The target was a DUF4439 domain-containing protein from Nocardioides.

Target sequence: MSTSASQVEALQDTLAAEHAAVQLLGAFGGALSATADPGLHLLLVARHRRHRERREFLTVTLRGLGETPVPAAAAYALPDDLGDPVVVREEGARTEDRCLQRYATLVAASTAELRAWAIEALAESAGALVSWGNPPTAFPGAPELQD

Starting nanobody, numbered sequentially along the chain: QVQLVESGGGLVQAGGSLRLSCAASGRTSDIFIMGWFRQAQGKEREFVATILVSDGDTYYTNSVKGRFTISRDDATNTVYLQMNSLKPEDTAIYYCAAFVRYRSGGRKPVHVSSYWGQGTQVTVSS

Here is the predicted structure of the unmutated complex.
Amino acid sequence: MSTSASQVEALQDTLAAEHAAVQLLGAFGGALSATADPGLHLLLVARHRRHRERREFLTVTLRGLGETPVPAAAAYALPDDLGDPVVVREEGARTEDRCLQRYATLVAASTAELRAWAIEALAESAGALVSWGNPPTAFPGAPELQD
Amino acid sequence: QVQLVESGGGLVQAGGSLRLSCAASGRTSDIFIMGWFRQAQGKEREFVATILVSDGDTYYTNSVKGRFTISRDDATNTVYLQMNSLKPEDTAIYYCAAFVRYRSGGRKPVHVSSYWGQGTQVTVSS
């Protein structure tokens, strides 16, 4: 029972992060030139689709548990330079990192098939961070950030 | 704060086997997941297998289930990927990854960082 409540909270927090990801990547997809930046545009399209798929899965899962899925926010802050590939890479990486953090919590709060799904999503977002060009806090041989 | 050293890649004929190793060193006590990813030419890096440090549970992408086995030696913080019945579509650079949860020394919340090895090439010829 307490595991179920913790699981529901983690699902809702993850869905909120995916709502933001879908909105942000959609905005960049509309602004970034596919001709000028074809590789980055392909990444945007692929990641936007995956975040939409995750959003749908989380929504269905919450409804299956008898919960009301959290709605997307009325508005999301967007940077001024939506077509700038540097901004797109930075914000794409931030989006993946926010989702990665939510999936790490969901892994801890879930078991069985949901945990398996959450591990795949966490791993996928970690791989996507590499694709966005914002490496983790350390590369092999790089100094580690101390807290 | 975590360094990963990979070994075991190479060229092998279809149907063959390889065993990859990844030794973790440094501040390893906060590792909560270790695993293997791969990146084929022209594709995004994809999850292959992970193991949870807390309970030893393992997770695999569908295309490798029944052929690949991830395991971990707690004493050495080394993970292994036993790859059997290799197919040409398994050809990729294989990366070891560790996911670490840090509690900030200040009032910041828990943060997850990922650490990666340099990768090892696995090539499966037909």

All structures and binding outcomes below came from computational prediction, and none was measured.

## Design 1: S104→N

With S104→N in CDR3, the nanobody was expected to bind about as well as the starting design, which remained the incumbent. Neither serine nor asparagine made a steady contact with the target, so the exchange of small polar side chains probably mattered little. Binder T50 lost its packing against target I119, at no apparent cost.

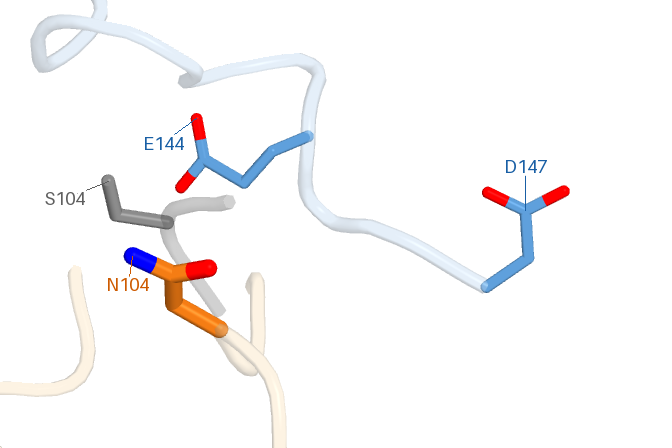
S104→N near target E144 and D147, with the old side chain in gray, the new one in orange and target residues in blue. Throughout, dashed lines are the polar contacts of just the one model drawn; the description keeps to bonds found in a majority of the models.

## Design 2: D55→W

The CDR2 mutation D55→W was expected to give a weaker binder and was dropped. D55 had formed a salt bridge with target R115. Tryptophan could not supply that negative charge and found no steady contact of its own, and the pose shifted. The lost charge pair was the likely cause.

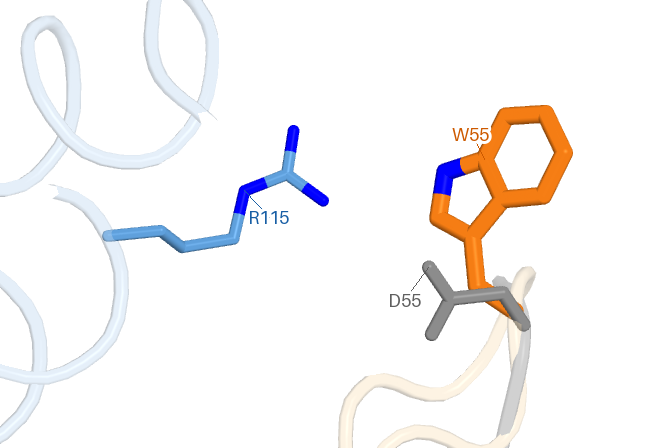
D55→W and target R115.

## Design 3: P109→I

P109→I, in CDR3, left predicted binding essentially unchanged and was not kept. Proline had no steady contact, whereas isoleucine packed against target A104 in a shifted pose. The added hydrophobic contact brought no net benefit, perhaps because removing proline also loosened the loop.

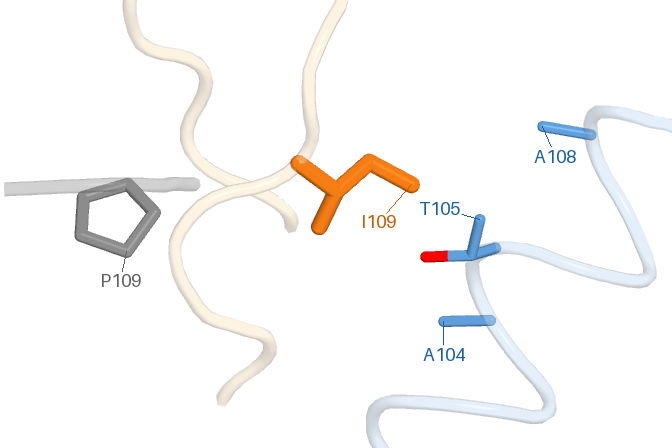
P109→I with target A104, T105 and A108, the old binder superimposed on the new pose.

## Design 4: Y59→M

A much weaker binder was expected from Y59→M in CDR2, and the incumbent stood. Tyrosine had lain against target R115, A116 and I119. Methionine kept A116 and reached E120, but lost R115 and I119 as the pose moved. A broad, rigid ring probably covered this stretch of helix in a way that a narrow, flexible chain could not.

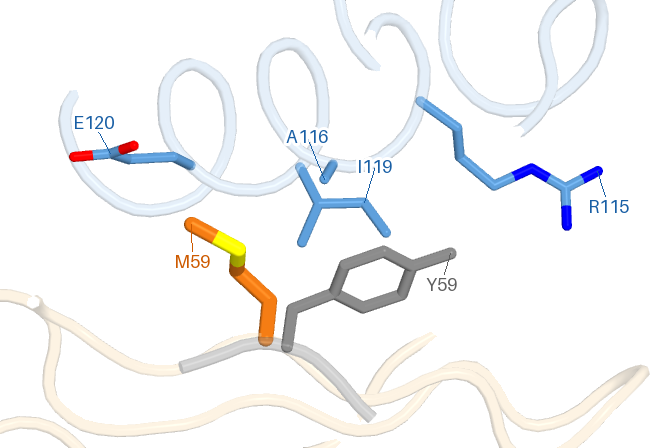
Y59→M with target R115, A116, I119 and E120.

## Design 5: F99→Y

The design carrying F99→Y in CDR3 was expected to be a weaker binder and was set aside. Phenylalanine had packed against target L122 and A126, but tyrosine retained only A126. The two side chains differ by one hydroxyl, which may have been hard to accommodate against this nonpolar patch without a hydrogen-bond partner.

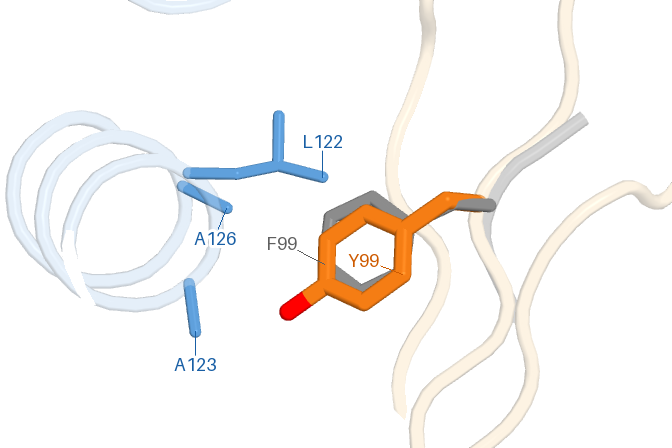
F99→Y with target L122, A123 and A126.

## Design 6: L52→Y

L52→Y in CDR2 also gave a design expected to bind more weakly than the incumbent, so leucine stayed. It had packed against target R115 and I119. Tyrosine kept R115 but traded I119 for V107, the pose shifted, and binder D57 lost its salt bridge with R115. The larger ring appeared to disturb the arrangement of CDR2 around that arginine.

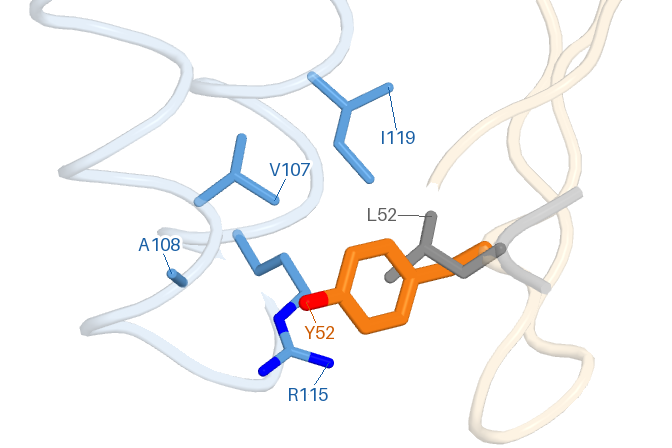
L52→Y with target V107, A108, R115 and I119.

## Design 7: T50→S + D55→T + S113→Y

Together, T50→S + D55→T in CDR2 and S113→Y in CDR3 were expected to make a far weaker binder, and none was retained. In the incumbent, T50 packed against target I119, D55 paired with target R115, and S113 had no steady contact. The variant could not be placed reliably on the target, so its contacts were unknown. Losing the D55 charge plausibly contributed, as in design 2, but the three effects could not be separated.

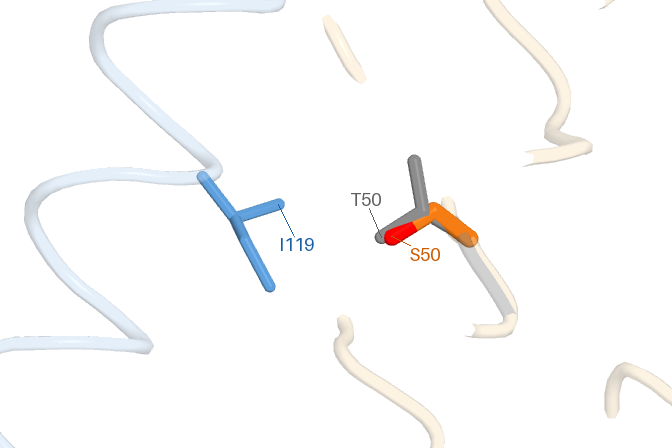
T50→S and target I119, with the variant superimposed on the earlier design's pose.

## Design 8: Y115→Q

Predicted binding was much the same after Y115→Q in CDR3, and the starting design remained the incumbent. Neither residue engaged the target steadily. Unlike the ring at binder position 59, this one seemed dispensable for the interface.

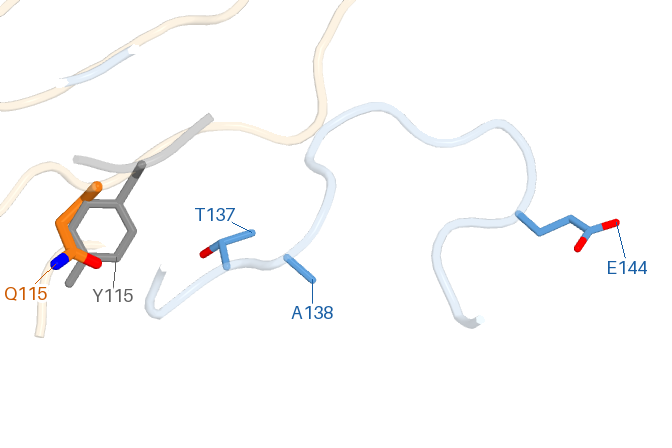
Y115→Q with target T137, A138 and E144.

## Design 9: V112→M

V112→M in CDR3 was expected to yield a weaker binder and was not adopted. Valine had packed against target L100 and formed a backbone hydrogen bond to target Q101. Methionine preserved both and added packing against A104, so the contacts did not explain the decline. One possibility was that a compact, branched side chain supported the loop better than a long, flexible one.

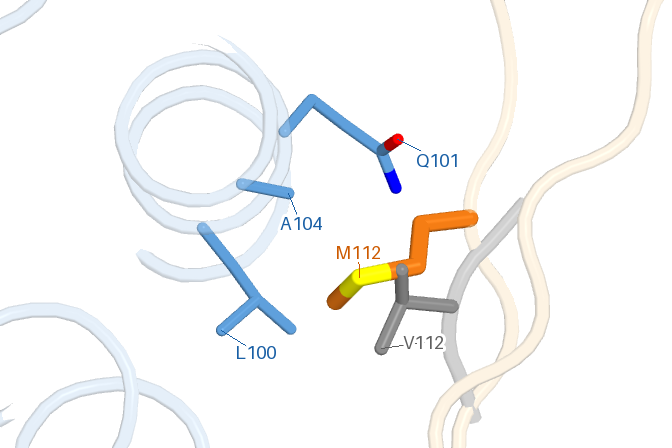
V112→M with target L100, Q101 and A104.

## Design 10: I31→L + H111→Y + S114→H

The combination of I31→L in CDR1 with H111→Y + S114→H in CDR3 was expected to be a stronger binder and became the incumbent. Position 31 had no steady contact before or after. H111 had only grazed target D97 and Q101, whereas Y111 packed against Q101. Position 114 exchanged a marginal contact with target P136 for light contacts with L100, A126 and L129. The pose shifted, and binder F32 gained packing against target V107. Broader coverage of the helices may have helped, but no single mutation could be credited.

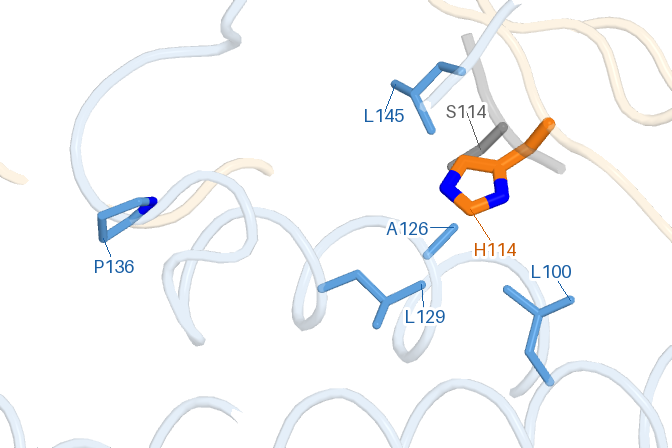
S114→H with target L100, A126, L129, P136 and L145.

## Design 11: R101→W

Adding R101→W in CDR3 produced a design expected to bind more strongly still, and it was carried forward. Arginine had made only slight contact with target A108, while tryptophan packed against target A104. The pose moved again, and binder V112 lost its packing against target L100. Alanine leaves a helix face shallow and nonpolar, which probably suited a flat indole ring better than a charged chain.

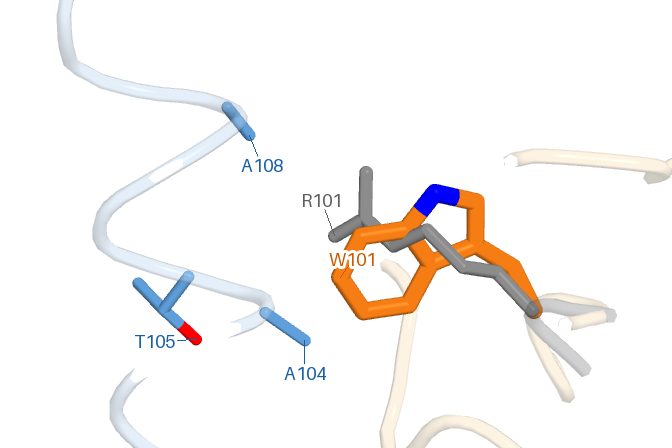
R101→W with target A104, T105 and A108.

## Design 12: T50→F

With T50→F in CDR2, the design was expected to be a stronger binder and replaced the incumbent. By this stage, threonine only brushed target I119. Phenylalanine packed against both I119 and A123, one helical turn apart, and probably filled hydrophobic space that the smaller residue had left open.

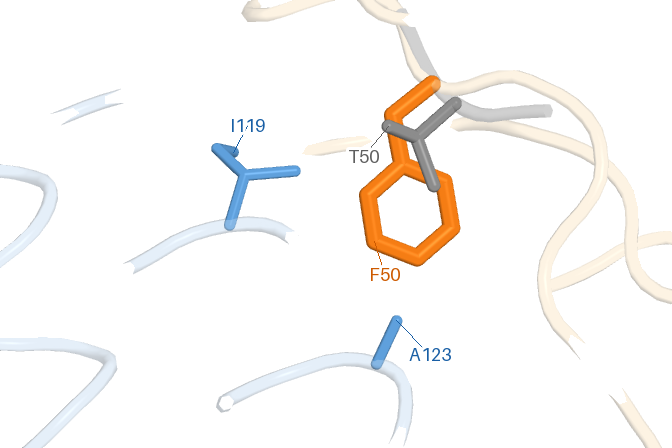
T50→F with target I119 and A123.

## Design 13: F99→R

F99→R in CDR3 was expected to make the nanobody a much weaker binder and was discarded. The packing of F99 against target L122 and A126 gave way to a faint contact with A126. Binder H114 gained packing against target L100, but framework residues F47 and W116 lost theirs against target E120 and A126, respectively. Together with design 5, this suggested that the patch favored a wholly nonpolar side chain.

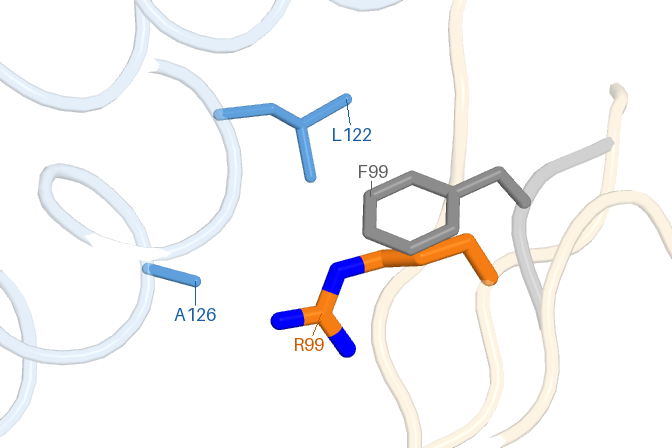
F99→R with target L122 and A126.

## Design 14: H114→E

No appreciable change in binding was expected from H114→E in CDR3, and histidine was retained. It had lightly touched target L100, A126 and L129. Glutamate packed against L100 but brought its negative charge close to target D97, and these effects may have offset each other. Binder F47 and F99 also lost their respective contacts with target E120 and L122, without an evident penalty.

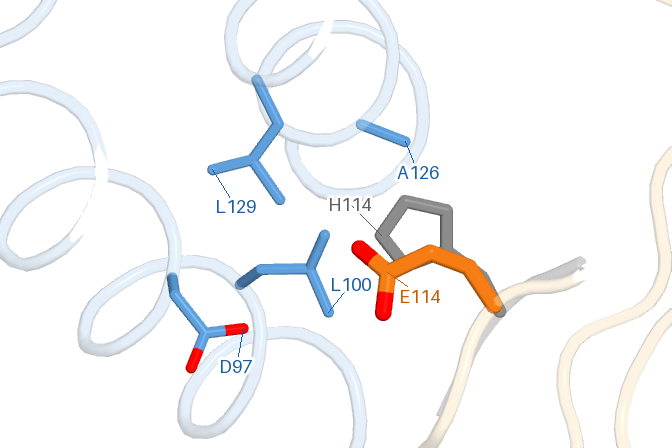
H114→E with target D97, L100, A126 and L129.

## Design 15: F50→T + V112→A + H114→N

A far weaker binder was expected from F50→T in CDR2 with V112→A + H114→N in CDR3, so the incumbent was kept. Threonine gave up the packing against target I119 and A123, leaving a marginal contact with I119. Alanine kept the backbone hydrogen bond to target Q101 but lost the packing valine had made against A104, while asparagine made the same light contacts as histidine. The pose shifted, and binder F32 lost target V107. Reversing the gain of design 12 probably contributed, although the share of each mutation was unresolved.

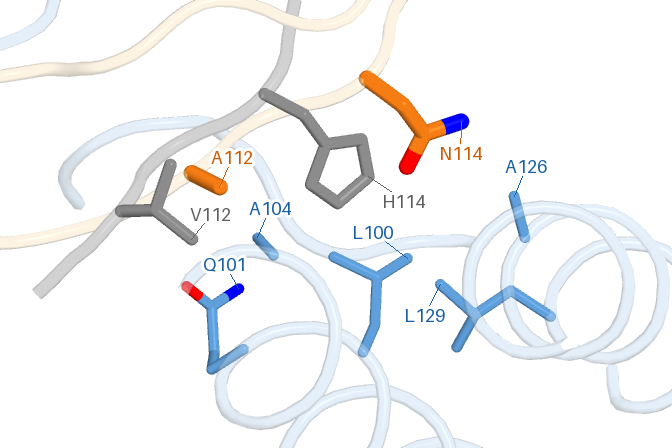
V112→A + H114→N with target L100, Q101, A104, A126 and L129.

## Overall design and target preferences

Design 12 was the best overall, carrying I31→L + T50→F + R101→W + H111→Y + S114→H. It had a confidently predicted interface and was expected to be a much stronger binder than the starting nanobody.

Final sequence: QVQLVESGGGLVQAGGSLRLSCAASGRTSDLFIMGWFRQAQGKEREFVAFILVSDGDTYYTNSVKGRFTISRDDATNTVYLQMNSLKPEDTAIYYCAAFVWYRSGGRKPVYVSHYWGQGTQVTVSS

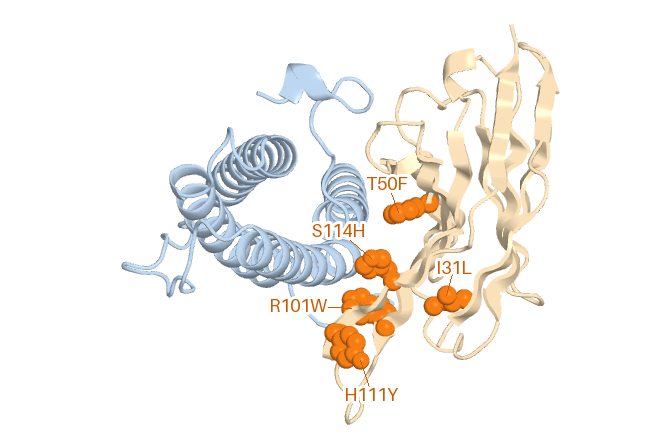
The final complex, with the target in pale blue, the binder in pale orange and side chains that differ from the start as orange spheres.

The predictions favored aromatic side chains against the target's alanine-rich helices. Binder F50 covered target I119 and A123, F99 covered L122 and A126, W101 lay against A104, and F32 against A104 and V107. Framework residues F37, R45, F47 and W116, none of them varied, extended the interface across target E120, A123, A126 and V130.

Around target R115, the predictions favored negative charge and a close fit. Binder D55 and D57 formed salt bridges to it, L52 packed against it, and Y59 hydrogen-bonded to it while also covering target A116 and I119. At binder position 112, compact valine was preferred to methionine, with its backbone bonded to target Q101. Binder positions 104, 109, 114 and 115 tolerated the single mutations tried.

The changes to avoid, according to the predictions, were removing the charge at binder position 55 or the ring at 59, adding polarity or charge at 99, and enlarging 52 or 112. Extra bulk was favored at 50 and 101, where a ring could reach nonpolar surface that the original residue had left largely unused.